The site on this tRNA-specific adenosine deaminase from Sphingomonadaceae posed a mixed chemical problem. A nanobody had to accommodate a proline-rich N-terminal loop, aromatic rings on neighboring strands, and side chains of both charges.

Target sequence: MATPFPLPAPMRRALELARAAQAANEVPIGAVVTRDGVIIGEGENRNRRDCDPTAHAEMVAMRAAAVRLHDFRLTGCDLWVTLEPCPMCAGAISHARIARLYYGAADPKGGAIEQGPRLFMQPQCLHRPEVYAGLAEAEASALLRDFFAARR

Starting nanobody: QVQLQESGGGLVQAGGSLRLSCAASGTDRIFDIGGWYRQAPGKERELVAGILSYGIPYYADSVKGRFTISRDNAKNTVYLQMNSLKPEDTAVYYCAVQYLRRGGGGGSYSYWGQGTQVTVSS

Computed backbone of the complex, before any changes:
Amino acid sequence: MATPFPLPAPMRRALELARAAQAANEVPIGAVVTRDGVIIGEGENRNRRDCDPTAHAEMVAMRAAAVRLHDFRLTGCDLWVTLEPCPMCAGAISHARIARLYYGAADPKGGAIEQGPRLFMQPQCLHRPEVYAGLAEAEASALLRDFFAARR
Amino acid sequence: QVQLQESGGGLVQAGGSLRLSCAASGTDRIFDIGGWYRQAPGKERELVAGILSYGIPYYADSVKGRFTISRDNAKNTVYLQMNSLKPEDTAVYYCAVQYLRRGGGGGSYSYWGQGTQVTVSS
């Protein structure tokens, strides 16, 4: 008997943002930043639209949150993202001092948290968030699979 | 190995209150998500409320404003305070806890309680 809990609202919102990215012909990844359960930054993948190789959902969401808080640090904040962060975003998460990272699908090719460089396990990583993975993993994985299967 | 001990159910009149408790044992690890489901006779089991490790709660629309979920991590316990009870709240209430994957591989796991009856008479 395995009945998963329904998604927490921030991850549900991150999935909505992932679908918005898909509709805009971007890799379907979404992210939100919360403080005390309140969303203070949102982001979706925007690499193609913005011609910016760093415009990942996590980066967009963290930048929006930082502007809102008038601080480059996101101490005490949670980051919710539909896909395992890549090495760039993992480093940014550490610099931002994110307290907790929640992610959905593992990313065997580009992920940096539970595989690949495992950035938060490295001595160079000075701030390490708590990590929680697998929220909506099946749904997040299906979005990515469907996106890449439909495109050349 | 993880076992859930539920308590606090019973018979109460409409408008009354009950507090359910669910303590997890058999592990030193504090559950990441805890919550309550209910199943009324002839109905499917439905989520009532859940709460994340850092106290972020969520509720079914039918109980919002009347029920409050909370947790005590020191006791590895989740609570459901049920106020303004209605006959339609009559059900067997099941505690559930979930342990998420922590970025080191492995899986996530969920555990269920045996259920406790809540009966609300009109």

All structures and binding effects here were computed, not measured. Numbering runs sequentially along each chain, and every substitution was in the binder. Each mutant was compared with the parent sequence, meaning the best design up to that point.

## Positions 52 and 96

With tryptophan in place of Leu52 and leucine in place of Ala96, binding was predicted to improve. In CDR2, Trp52 kept target Pro8 and exchanged target Trp80 for Tyr102 and Leu135. In CDR3, Leu96 retained target Phe5 and reached target Pro4. Either larger side chain may have buried more nonpolar surface, and both were carried forward.

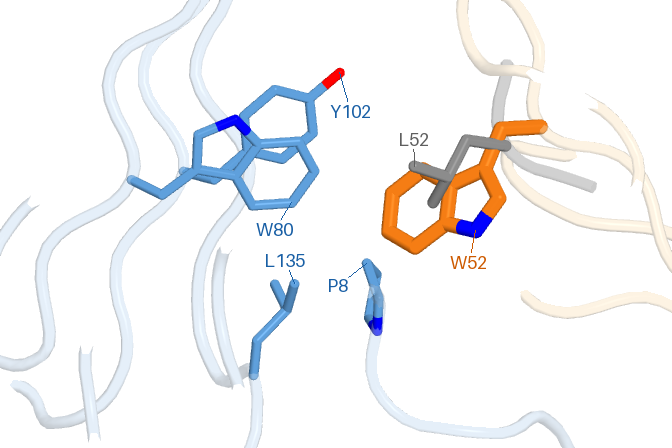
Tryptophan (new, orange) in place of Leu52 (old, gray), with target Pro8, Trp80, Tyr102 and Leu135 (blue). Dashes in these pictures mark polar contacts in a single prediction; some don't hold up in repeat predictions, and the text doesn't count them.

## Positions 34, 54 and 103

As for alanine in place of Gly34, histidine in place of Tyr54 and proline in place of Gly103, predicted binding suffered. His54 hydrogen-bonded to target Arg100 but gave up tyrosine's bond to target Glu130. Pro103 settled against target Ile113, Glu114 and Val131, while binder Arg102 lost its hydrogen bond to that valine's backbone. No single substitution could be blamed.

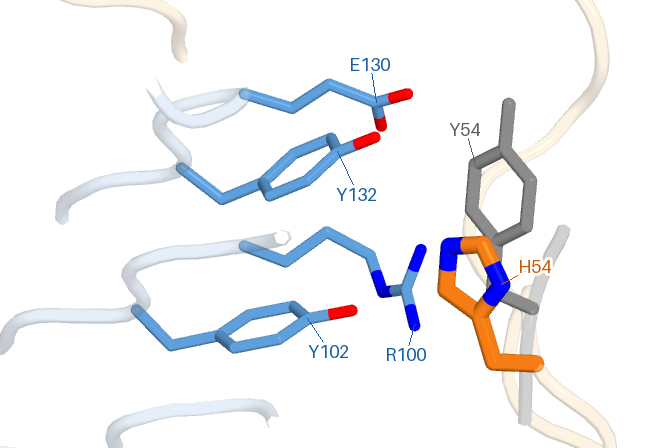
Histidine in place of Tyr54, with target Arg100 and Glu130.

## Positions 101 and 110

Threonine in place of Arg101, with arginine in place of Ser110, was predicted to weaken binding greatly. No reliable complex emerged. Arg101 had formed salt bridges with target Glu114 and Glu137, whereas Ser110 had only grazed target Pro4. Short, neutral threonine cannot make such bridges, which made it the likelier cause.

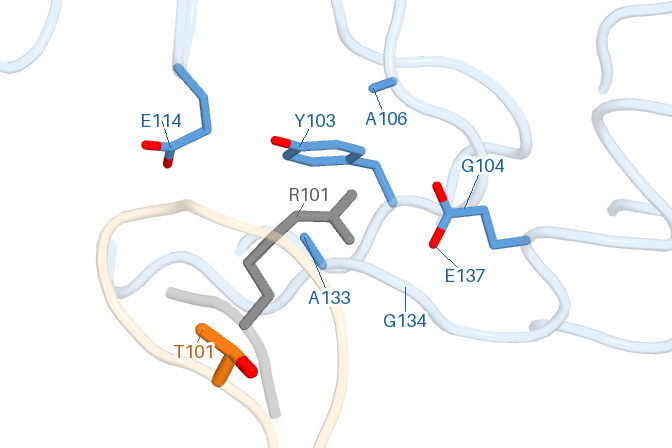
Threonine in place of Arg101, with target Glu114, Ala133 and Glu137.

## Position 34

The mutant with leucine in place of Gly34 had lower predicted affinity than the parent sequence. Leucine, like glycine, scarcely reached target Phe5, and binder Leu96 lost target Pro4. The extra bulk apparently disturbed its neighbors without adding useful packing of its own.

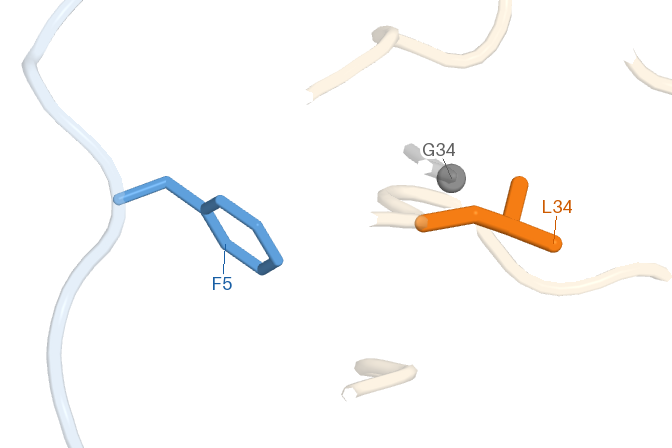
Leucine in place of Gly34, with target Phe5.

## Positions 34 and 58

With isoleucine in place of Gly34 and serine in place of Tyr58, modeled binding deteriorated. The tyrosine ring had rested on target Phe5 and Pro6, but serine only brushed the proline. Ile34 gained no packing, so both substitutions may have contributed.

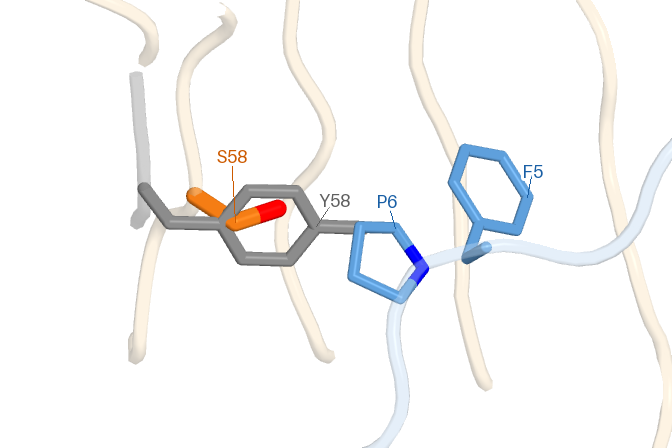
Serine in place of Tyr58, with target Phe5 and Pro6.

## Positions 50 and 58

Given serine in place of Gly50 and phenylalanine in place of Tyr58, predicted binding was essentially unaffected. Ser50 met target Phe5, while Phe58 lost that contact but stayed on target Pro6, suggesting that the tyrosine hydroxyl was dispensable. Neither substitution was kept.

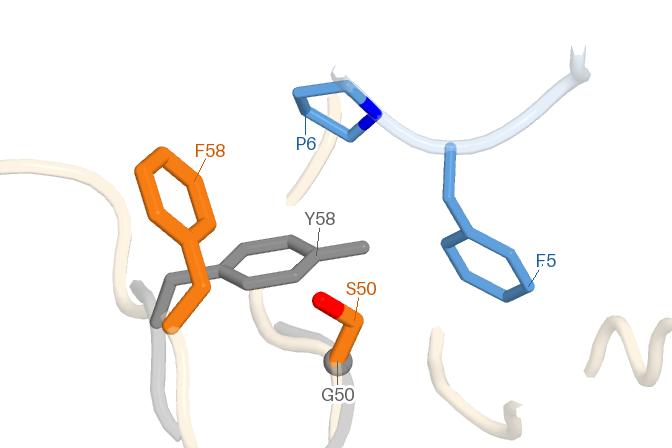
Phenylalanine in place of Tyr58 and serine in place of Gly50, with target Phe5 and Pro6.

## Positions 28, 32 and 54

Threonine in place of Asp28, tyrosine in place of Asp32 and asparagine in place of Tyr54 were together predicted to strengthen binding. In CDR1, Asp32 had contacted only target Tyr132, whereas tyrosine also covered target Tyr102 and Leu135. A ring plausibly suited this largely nonpolar patch better than a carboxylate, which is costly to strip of water.

Asn54 traded the hydrogen bond with target Glu130 for one with target Asp78, and added a backbone-mediated bond with target Tyr102. Position 28 made no lasting contact before or after. All three substitutions entered the parent sequence, with their separate contributions unresolved.

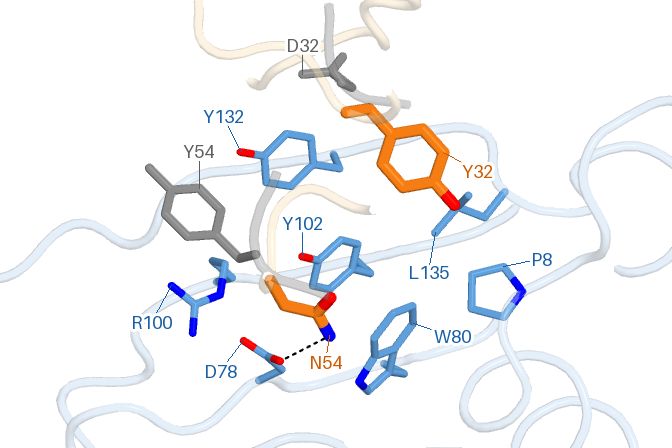
Asparagine in place of Tyr54 and tyrosine in place of Asp32, with target Asp78, Tyr102, Tyr132 and Leu135.

## Positions 103, 104 and 108

The mutant with leucine in place of Gly103, arginine in place of Gly104 and asparagine in place of Ser108 had lower computed affinity. Leu103 lay against target Val131, while the other two merely skimmed the surface. Binder Tyr37 lost target Phe5, but the contacts gave no clear explanation.

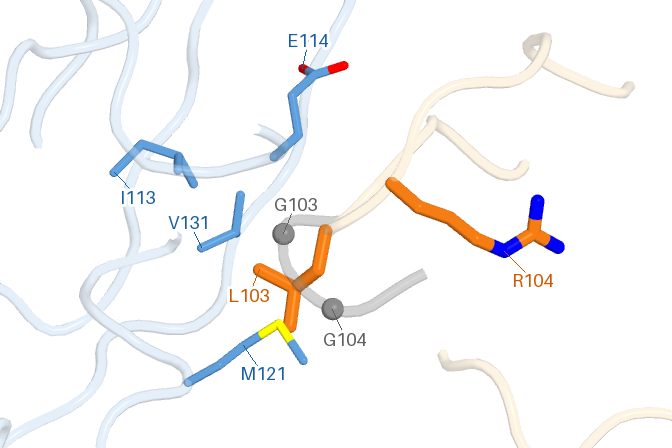
Leucine in place of Gly103 and arginine in place of Gly104, with target Glu114 and Val131.

## Positions 30 and 103

With valine in place of Ile30 and asparagine in place of Gly103, predicted binding remained about the same. Position 30 stayed peripheral, and Asn103 packed against target Ile113 and Val131 without evident benefit. The parent sequence was retained.

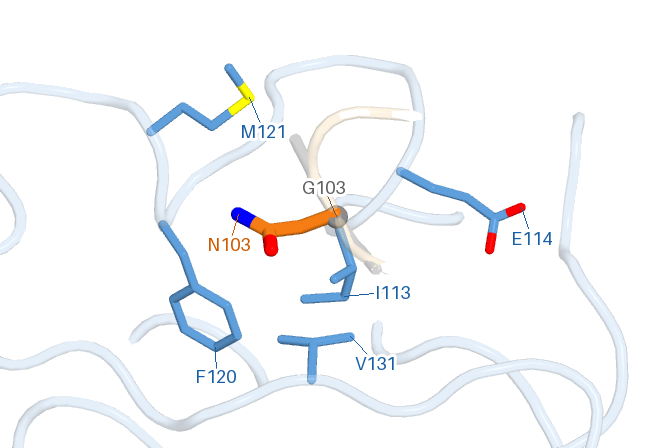
Asparagine in place of Gly103, with target Ile113 and Val131.

## Positions 30 and 101

As for threonine in place of Ile30 and phenylalanine in place of Arg101, predicted binding suffered severely. Phe101 lost both salt bridges and the backbone hydrogen bond to target Ala133. Ile30 had hardly engaged the target, so the missing arginine probably mattered more.

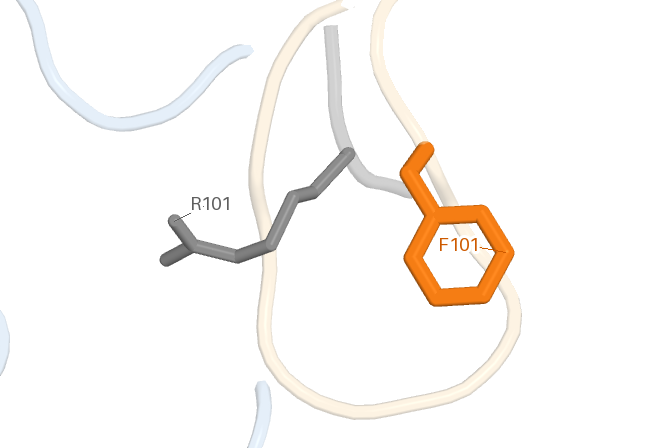
Phenylalanine in place of Arg101, with the old binder overlaid on the new pose and no target residue near enough to draw.

## Positions 50 and 58 revisited

Serine in place of Gly50, with alanine in place of Tyr58, was predicted to weaken binding sharply. Ala58 and binder Trp52 both lost target Pro6. Because Ser50 had earlier been tolerated alongside Phe58, removal of the ring was the likely cause.

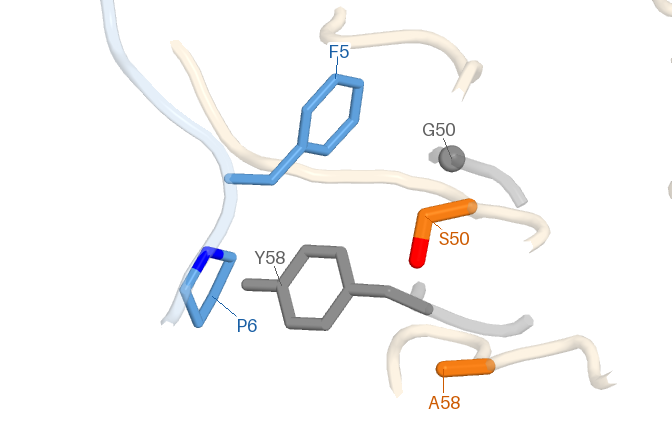
Serine in place of Gly50 and alanine in place of Tyr58, with target Phe5 and Pro6.

## Positions 56 and 58

The mutant with serine in place of Ile56 and phenylalanine in place of Tyr58 had lower predicted affinity. Phe58 covered target Phe5 and Pro6, but Ser56 nearly lost target Gly37. Glycine leaves its backbone exposed, and isoleucine probably covered it better than small, polar serine.

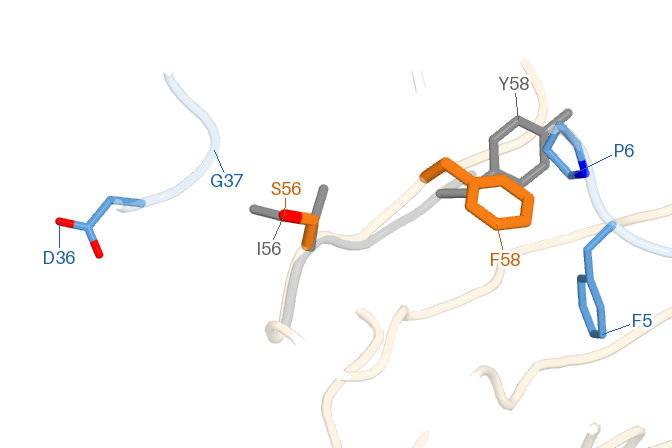
Phenylalanine in place of Tyr58 and serine in place of Ile56, with target Phe5, Pro6 and Gly37.

## Positions 32, 50 and 53

With glycine in place of Tyr32, leucine in place of Gly50 and tyrosine in place of Ser53, modeled binding deteriorated greatly. The binder could not be placed reliably. Possible causes included losing the Tyr32 ring, losing the Ser53 hydrogen bond to target Tyr102, and crowding near target Phe5.

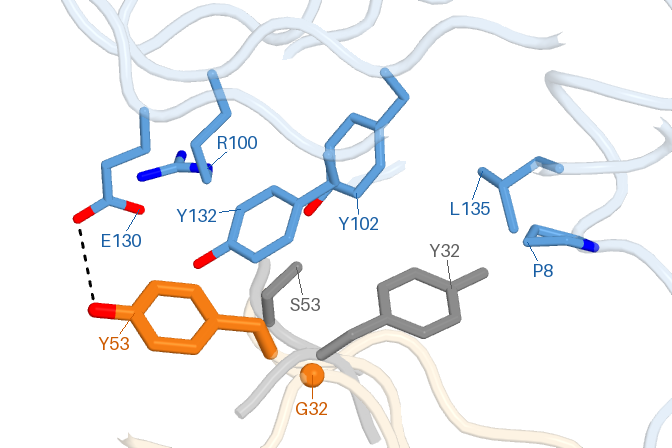
Tyrosine in place of Ser53 and glycine in place of Tyr32, with target Tyr102, Tyr132 and Leu135.

## Position 103

Given arginine in place of Gly103, predicted binding suffered badly. The pose became uncertain, even though target Glu114 had offered a nearby opposite charge. Since asparagine had been tolerated, arginine's length or its charge, next to binder Arg101 and Arg102, may have been responsible.

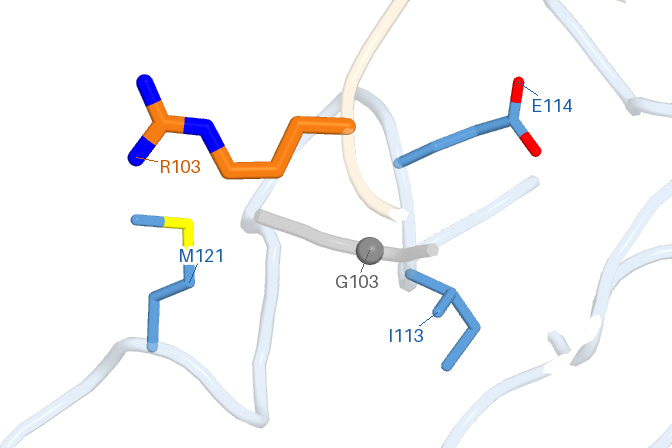
Arginine in place of Gly103, overlaid on the earlier pose, with target Ile113, Glu114 and Met121.

## Positions 100, 101 and 103

Valine in place of both Leu100 and Arg101, with leucine in place of Gly103, was predicted to weaken binding drastically. No dependable pose remained. Val101 could not pair with the target glutamates, and Val100 may have fallen short of target Tyr132 and Leu135, which leucine had reached.

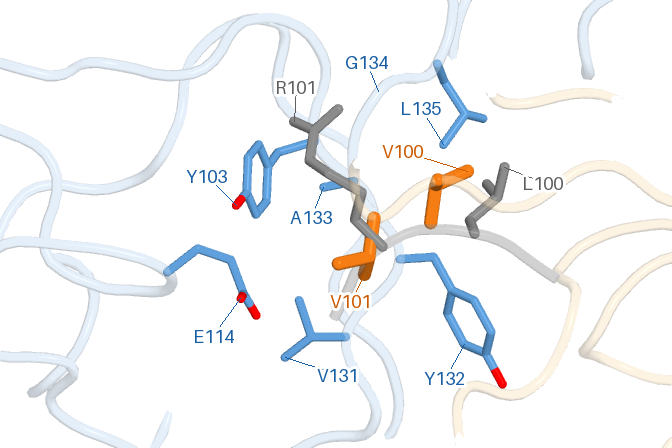
Valines in place of Arg101 and Leu100, with target Glu114, Tyr132 and Leu135.

## Position 102

The mutant with glycine in place of Arg102 had higher predicted affinity and became the parent sequence. Contact with target Val131 dwindled, but binder Arg101 now packed against target Glu114 as well as pairing with it, and binder Trp112 reached target Ala2. Greater flexibility or less charge repulsion may have helped Arg101 settle.

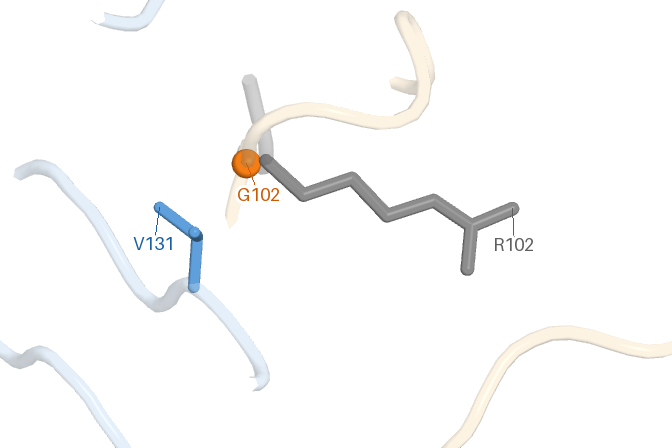
Glycine in place of Arg102, with target Val131.

## Positions 33 and 101

With asparagine in place of Ile33 and tryptophan in place of Arg101, computed binding deteriorated steeply. No trustworthy complex was found. Asparagine put a polar group where isoleucine had met target Phe5, and tryptophan offered the target glutamates no charge, so both may have hurt.

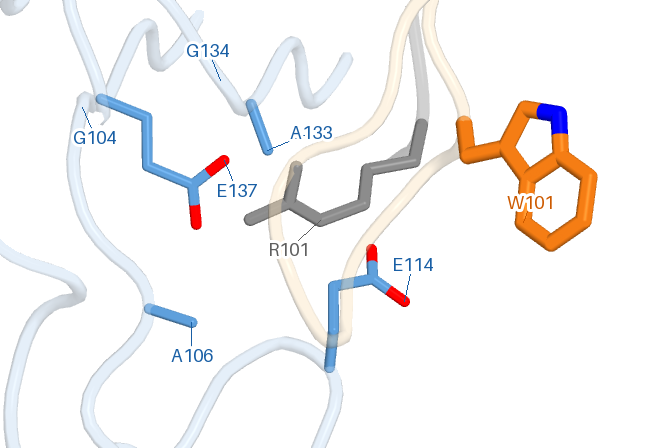
Tryptophan in place of Arg101, with target Glu114, Ala133 and Glu137.

## Positions 50 and 56

As for valine in place of Gly50 and phenylalanine in place of Ile56, predicted binding suffered heavily. Phe56 lost target Gly37. Val50 gained target Phe5, but binder Tyr37 lost that ring, target Ala2 and a hydrogen bond to the target Thr3 backbone. Valine may have displaced the target's N-terminal loop.

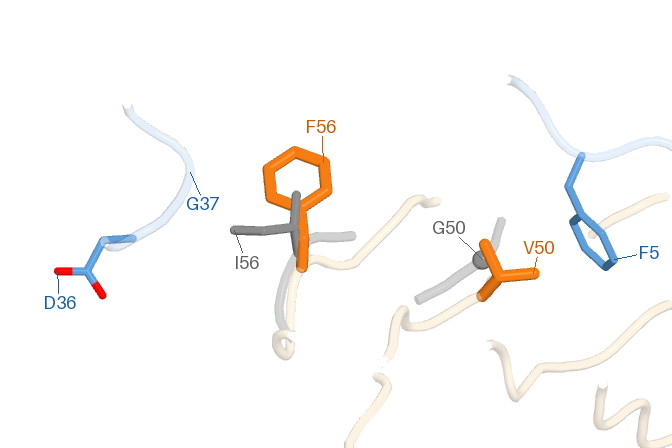
Phenylalanine in place of Ile56 and valine in place of Gly50, with target Phe5, Asp36 and Gly37.

## What the predictions favored

The best design carried Thr28, Tyr32, Trp52, Asn54, Leu96 and Gly102. Its interface was modeled with confidence, and it was predicted to bind far better than the starting nanobody.

Final sequence: QVQLQESGGGLVQAGGSLRLSCAASGTTRIFYIGGWYRQAPGKERELVAGIWSNGIPYYADSVKGRFTISRDNAKNTVYLQMNSLKPEDTAVYYCLVQYLRGGGGGGSYSYWGQGTQVTVSS

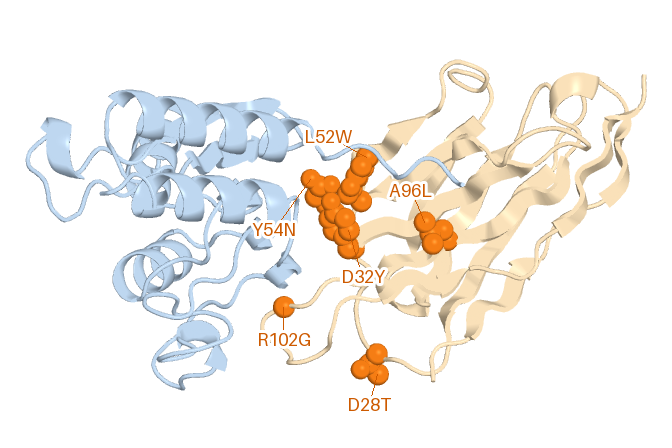
The final complex, with the target pale blue, the binder pale orange and the substituted side chains as orange spheres.

The predictions favored arginine at binder position 101, paired with target Glu114 and Glu137. Every mutant lacking it fared far worse, although each also carried other substitutions. Beside it, glycine was preferred to arginine at both 102 and 103.

On the target's strands, the favored arrangement put aromatic Tyr32 and aliphatic Leu100 against target Tyr132, with small, polar Ser53 and Asn54 hydrogen-bonding to target Tyr102 and Asp78. The target's N-terminal loop called for nonpolar cover: binder Ile33, Tyr37, Leu47 and Leu96 around target Phe5, and binder rings at 52 and 58 against target Pro6. The predictions argued against enlarging binder Gly34 or removing the ring at 58 and, less certainly, against replacing binder Ile56 or putting anything bulkier than serine at 50.